# Varying a minibinder against a LysR family regulator

The target was a LysR family transcriptional regulator from Roseobacteraceae, possibly a single domain of it.

Target sequence: MDITLIKTFIEVANTGSFVAARDRLFVTQSAISLRIQRLEGSLGHQLFTRSKAGAVLTAEGQQFEPYALSLLKVWEEARQKIQFLMAMSVRLASAHNIRSGRVWGFAGSMPYRSRCRN

Starting binder sequence: DIDEEDKRMGDEYNAELRAKIREFEAKHRAAAGEPPDPDAELIDPEELTPEEHAKLNAIFAEYDRRFDELGQ

Predicted complex (target, then binder):
């Protein structure tokens, strides 16, 4: 299961249009069509019906929609948390490196720290 | 009855689209020397050739015309 399939489902559901979803996701019409078919194949149920009005959720699609939103939400929260933890680790590593490894040695008189020159 | 014909045409589109995608998948598996696998995940859009994409787009466009005709 690729999160891209979930994003595509949500976009089609939100716009009610395969064409509008294509335009908002900046992909080809065939890519939208195939992504939806892949998701439907994974679930074993049709999620959309194409009609004069555009893309219409089936009963199964309506049942899936809140789960699709939850999946995307959890994915985005996990990504944000990982990014935060990585940024925190870099800052801690930088702080540790400054404390432990920066010996100004014999020349401690004039490092090019902006504060020291000034 | 337009609503029933609308739904029937939508089901027809979905069936035709699914059949075509399965056809491409079977060709790709055969070309790779792989046995048929009806439980395999459908082929990724990035694995389709430009010609295959054009065929899917043509199906979409044909049904655009057919749905427009229902609205007249």
């Amino acid at each position: 299961m690729d999160i891209t399939l979930i994003k595509t489902f949500i976009e089609v559901a939100n716009t009610g249009s395969f064409v509008a979803a294509r335009d908002r996701l900046f992909v080809t019409q065939s890519a939208i069509s195939l992504r939806i078919q892949r998701l439907e194949g994974s679930l074993g149920h049709q999620l959309f019906t194409r009609s004069k009005a555009g893309a219409v959720l089936t009963a199964e699609g309506q049942q899936f929609e809140p789960y699709a939103l939850s999946l995307l939400k959890v994915w985005e929260e996990a990504r944000q948390k990982i990014q935060f933890l990585m940024a925190m680790s870099v800052r801690l590593a930088s702080a540790h490196n400054i404390r432990s490894g920066r010996v100004w040695g014999f020349a401690g008189s004039m490092p090019y720290r902006s504060r020291c020159r000034n | 009855d337009i609503d029933e014909e609308d739904k029937r045409m939508g089901d027809e589109y979905n069936a035709e689209l699914r059949a075509k995608i399965r056809e491409f998948e079977a060709k790709h598996r055969a070309a790779a020397g792989e046995p048929p696998d009806p439980d395999a995940e459908l082929i990724d859009p990035e694995e389709l050739t430009p010609e295959e994409h054009a065929k899917l787009n043509a199906i979409f466009a044909e049904y655009d015309r057919r749905f427009d005709e229902l609205g007249q």

All structures here were modelled, and every effect on binding is a prediction rather than a measurement.

## Round 1: Asp6 to Phe

Introduced into the starting binder, Asp6 to Phe produced a predicted loss in binding. Both residues lay against target Ser51 and Lys52 from the binder's first helix, but only aspartate hydrogen-bonded to the Lys52 backbone. Losing that bond may have loosened the fit, since binder Tyr13, Ile21 and Phe60 also gave up contacts.

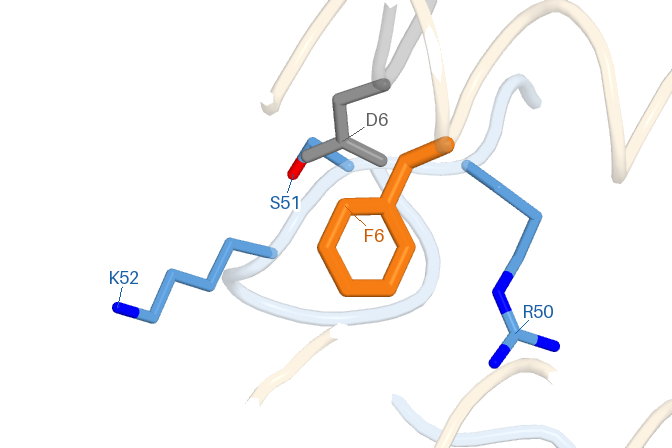
Binder Asp6 to Phe beside target Arg50, Ser51 and Lys52, with the old side chain gray, the new one orange and target residues blue. These views use one predicted model apiece and draw its polar contacts as dashes; the text counts only contacts that most of the models share.

## Round 2: Arg18 to Trp

Here Arg18 to Trp kept predicted binding roughly steady. In the first helix, arginine had hydrogen-bonded to target Gln37 and formed a salt bridge with Glu40. Tryptophan instead rested on Gln37 and Gly41, perhaps compensating through surface contact. The parent sequence, the best design so far, kept arginine.

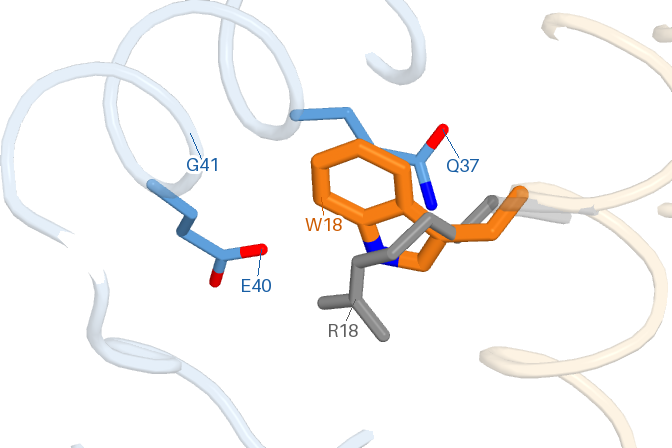
Binder Arg18 to Trp with target Gln37, Glu40 and Gly41.

## Round 3: Tyr13 to Lys and Leu56 to Thr

Together, Tyr13 to Lys and Leu56 to Thr were predicted to be highly detrimental to binding. Tyr13 had hydrogen-bonded to target Ser33 and leaned on Arg50, while Leu56, in the second helix, covered target Ser30. The variant could not be placed reliably, and the effects of the two changes could not be separated.

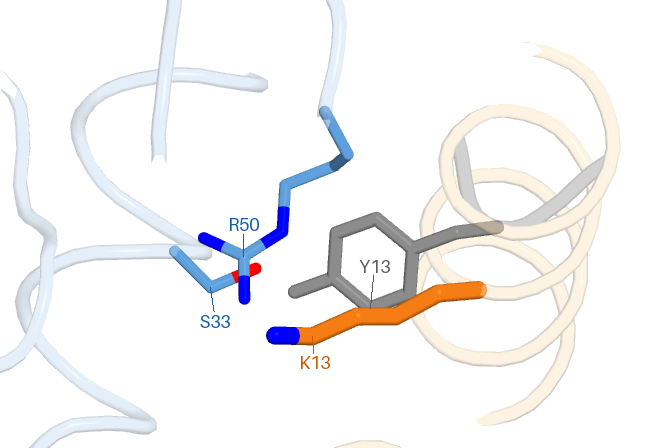
Binder Tyr13 to Lys with target Ser33 and Arg50.

## Round 4: Pro45 to Phe

Pro45 to Phe was a probable impairment to modelled binding. Proline, in the loop between the binder's helices, had nestled against target Ala31 and Leu34. The bulky replacement may have fitted poorly there, although no dependable structure emerged to show this.

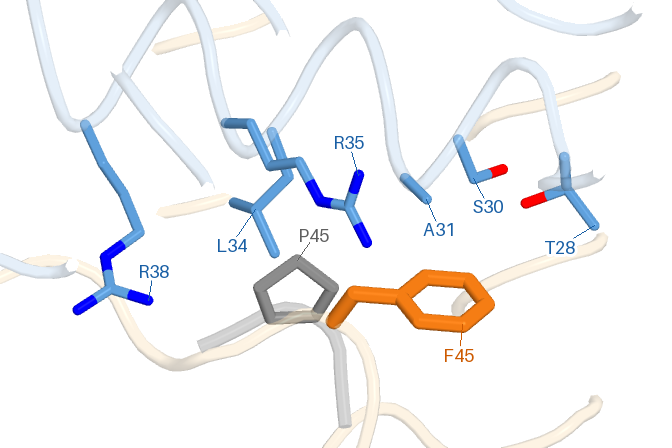
Binder Pro45 to Phe near target Ala31, Leu34, Arg35 and Arg38.

## Round 5: Asp6 to Ala

The Asp6 to Ala variant seemed, by prediction, to bind less strongly than the parent sequence. Its placement was uncertain, but alanine, like phenylalanine, has no side-chain group to bond with the backbone of target Lys52. Setbacks with both a small and a large residue suggested that polarity mattered more than size.

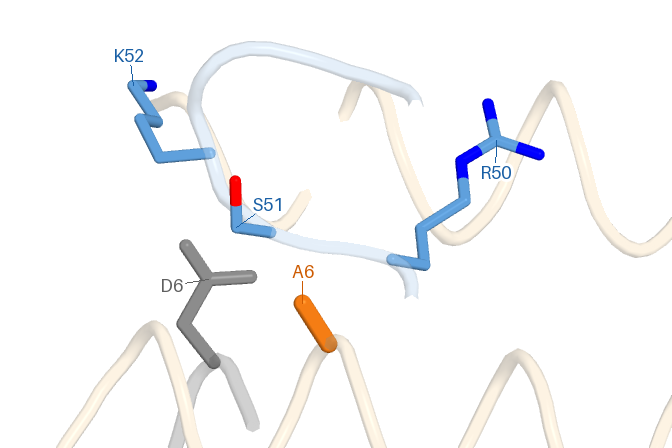
Binder Asp6 to Ala with target Arg50, Ser51 and Lys52.

## Round 6: Asp64 to Tyr

With Asp64 to Tyr, the binder was expected to bind much less tightly. Aspartate had formed a salt bridge from the second helix to target Arg50. No convincing complex emerged with tyrosine, plausibly because a large neutral ring could not replace that charge pairing.

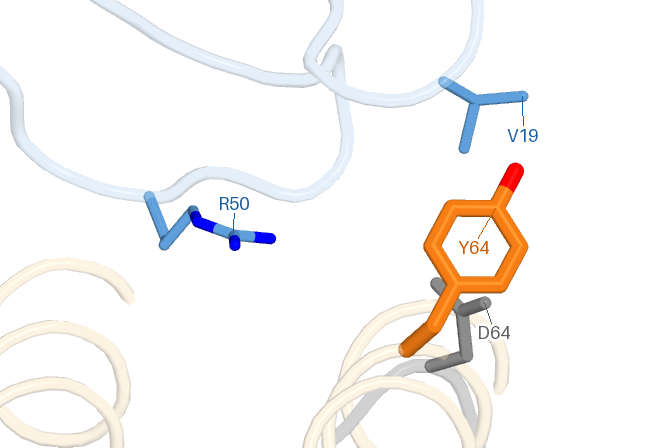
Binder Asp64 to Tyr with target Val19 and Arg50.

## Round 7: Tyr13 to Leu

Introduced alone into the parent sequence, Tyr13 to Leu produced a large predicted loss in binding. The model gave no reliable arrangement. Leucine, like the lysine of round 3, lacks the ring and hydroxyl that had met target Arg50 and Ser33, suggesting that greasy bulk alone was insufficient.

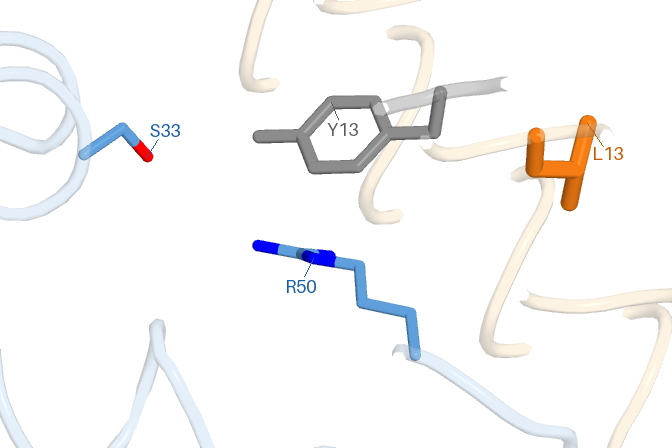
Binder Tyr13 to Leu with target Ser33 and Arg50.

## Round 8: Asp11 to Ser and Asp64 to Tyr

Here Asp11 to Ser with Asp64 to Tyr sharply lowered predicted binding. Asp11, in the first helix, had only grazed target Gln46, whereas Asp64 paired with target Arg50. The complex was again poorly defined. Tyr64 had caused a large drop by itself, so serine evidently offered no rescue, but its own effect remained unknown.

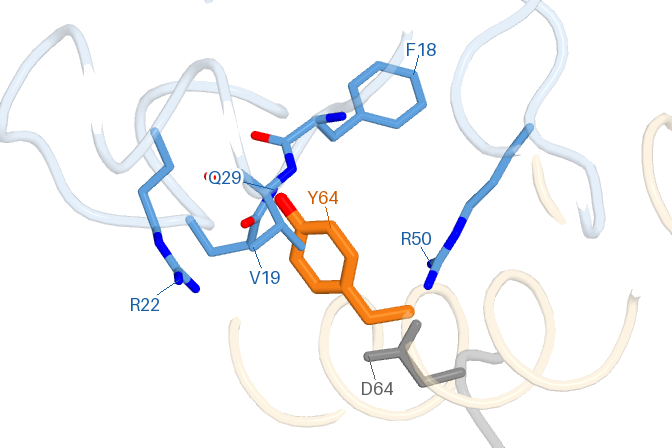
Binder Asp64 to Tyr, overlaid on the earlier design's pose, near target Phe18, Val19, Arg22, Gln29 and Arg50.

## Round 9: Asn14 to Gln

Relative to the parent sequence, Asn14 to Gln was predicted to be about neutral for binding. From the first helix, asparagine had brushed target Gln37, Gln46 and Phe48. The longer glutamine hydrogen-bonded to Gln37, but such a bond may do little more than replace one to water. The change was not kept.

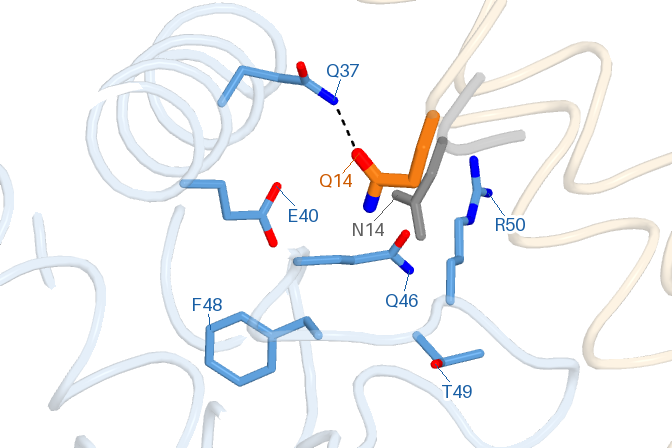
Binder Asn14 to Gln among target Gln37, Glu40, Gln46 and Phe48.

## Round 10: Leu56 to His

Leu56 to His was a probable severe impairment to modelled binding. Leucine had sat against target Ser30, and the histidine variant found no clear position on the target. As threonine had also appeared in a much poorer variant, this site may have preferred a nonpolar side chain.

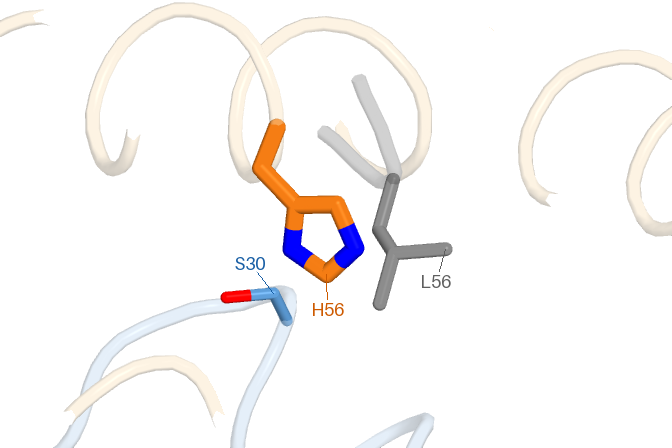
Binder Leu56 to His beside target Ser30.

## Round 11: Leu17 to Asn and Glu41 to Gln

The variant with Leu17 to Asn and Glu41 to Gln seemed, by prediction, to bind far less strongly than the parent sequence. Leu17, in the first helix, had covered target Ser33 and Gln37, and Glu41, in the loop, had formed a salt bridge with target Arg38. Lost packing, lost charge or both could have been responsible, and no trustworthy structure distinguished them.

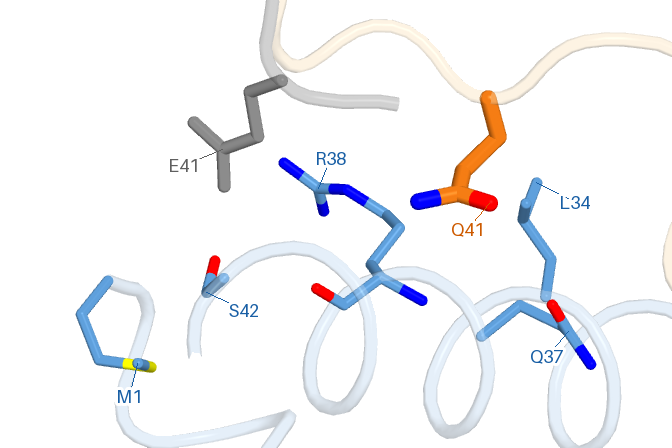
Binder Glu41 to Gln, overlaid on the earlier design's pose, near target Leu34, Gln37 and Arg38.

## Round 12: Asp44 to Ser and Phe60 to Trp

With Asp44 to Ser and Phe60 to Trp, the binder was expected to bind more tightly. In the loop, serine gave up a salt bridge to target Arg38 but removed a likely repulsion from target Asp2. In the second helix, tryptophan retained phenylalanine's contacts with target Phe18, Val19, Gln29 and Arg50, including a backbone hydrogen bond to Arg50, while offering a broader ring. Either change could have helped, and both entered the parent sequence.

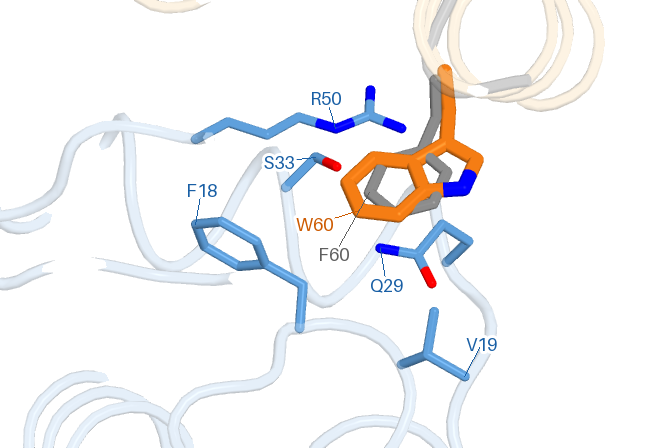
Binder Phe60 to Trp among target Phe18, Val19, Gln29, Ser33 and Arg50.

## Round 13: Gly10 to Trp

Introduced into the new parent sequence, Gly10 to Trp produced a predicted gain in binding. Glycine, in the first helix, had scarcely reached target Thr49 and Arg50. Tryptophan lay against both and against Phe18, and hydrogen-bonded to the backbone of target Phe48, apparently filling vacant space.

Nearby, binder Asn14 gained hydrogen bonds to target Gln37, while binder Tyr13 lost its contact with target Arg50. Binder Asp6 lost its bond to the target Lys52 backbone, which thus appeared dispensable in this setting. Trp10 was carried forward.

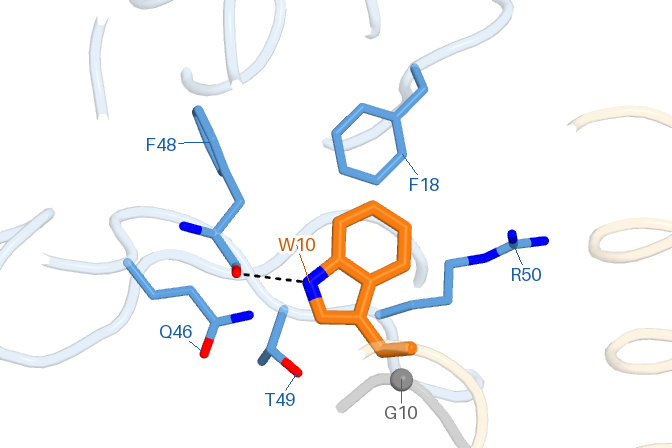
Binder Gly10 to Trp among target Phe18, Gln46, Phe48, Thr49 and Arg50.

## Round 14: Pro45 to Asp

Here Pro45 to Asp raised predicted binding. Aspartate preserved proline's contacts with target Ala31, Leu34 and Arg35 and added a salt bridge to Arg35. Binder Glu46 lost its own bridge to Arg35, along with an unfavorable approach to target Asp2, and binder Asp68 lost a bridge to target Arg50. Unlike the earlier phenylalanine, a compact acid seemed to suit this basic surface, and it was kept.

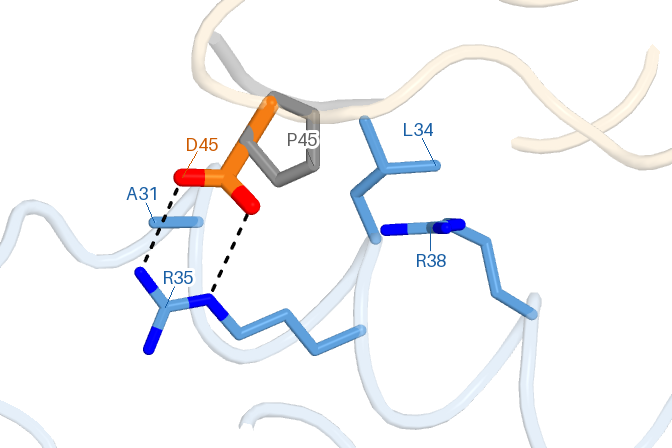
Binder Pro45 to Asp with target Ala31, Leu34, Arg35 and Arg38.

## Round 15: Asp45 to Asn and His53 to Asn

Relative to the parent sequence, Asp45 to Asn with His53 to Asn was predicted to be detrimental to binding. Neutral Asn45 still touched target Ala31 and Leu34 but lost the Arg35 salt bridge. In the second helix, Asn53 fell short of histidine's hydrogen bond to target Ser30. Either loss might have explained the decline, and neither change was retained.

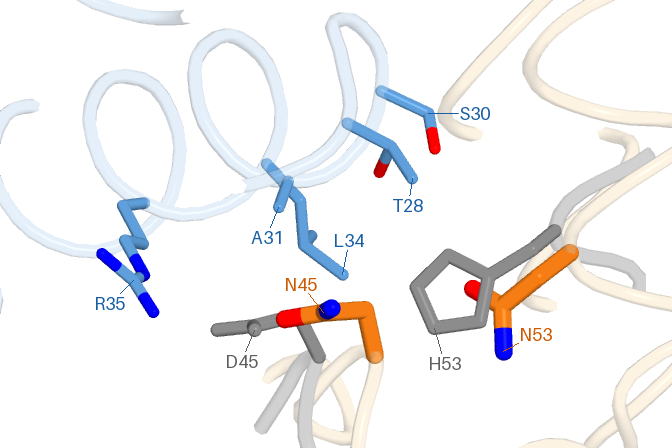
Binder Asp45 to Asn and His53 to Asn near target Ser30, Ala31, Leu34 and Arg35.

## Round 16: Gly71 to Ala

Gly71 to Ala was probably a wash for modelled binding. At the end of the second helix, the added methyl group turned a glancing approach to target Lys52 into direct contact, perhaps too small and peripheral to matter. The parent sequence kept glycine.

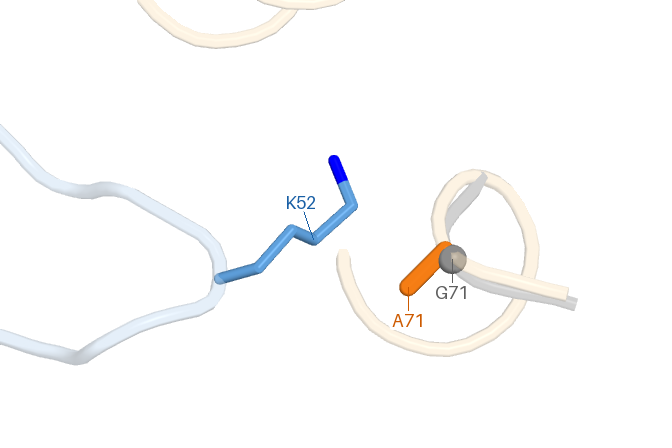
Binder Gly71 to Ala beside target Lys52.

## What the predictions favored

The best design came from round 14 and carried Gly10 to Trp, Asp44 to Ser, Pro45 to Asp and Phe60 to Trp. It was predicted to bind far better than the starting binder, with a confidently modelled interface.

Final binder sequence: DIDEEDKRMWDEYNAELRAKIREFEAKHRAAAGEPPDPDAELISDEELTPEEHAKLNAIWAEYDRRFDELGQ

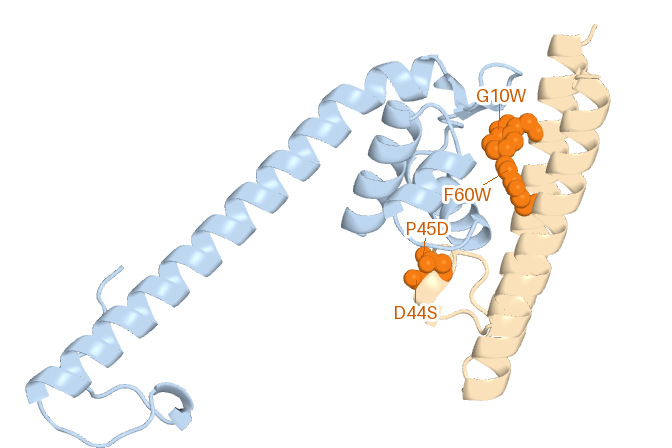
The final complex, with the target pale blue, the binder pale orange and side chains that differ from the start as orange spheres.

Around target Phe18 and Arg50, the predictions favored large aromatic residues: binder Trp10 and Trp60 against Phe18, with Trp10, Tyr63 and Phe67 against Arg50. Trp60, however, was only introduced together with Ser44. They also favored compact acids opposite arginines, with binder Asp64 facing target Arg50 and Asp45 facing target Arg35.

Along the target helix from Ser30 to Arg38, the preferred design combined hydrogen bonds from binder Tyr13, Asn14, His53 and Asn57 with nonpolar cover from Leu17, Ile21, Leu42 and Leu56. Of these, Tyr13 and Leu56 had the clearest support from single changes.

The predictions argued against replacing Tyr13 with an aliphatic residue, making position 56 polar, or putting bulky rings at 45 or 64. Nonpolar residues at 6 also fared poorly, at least before Trp10 arrived. New contacts from positions 14, 18 and 71 brought no clear predicted benefit.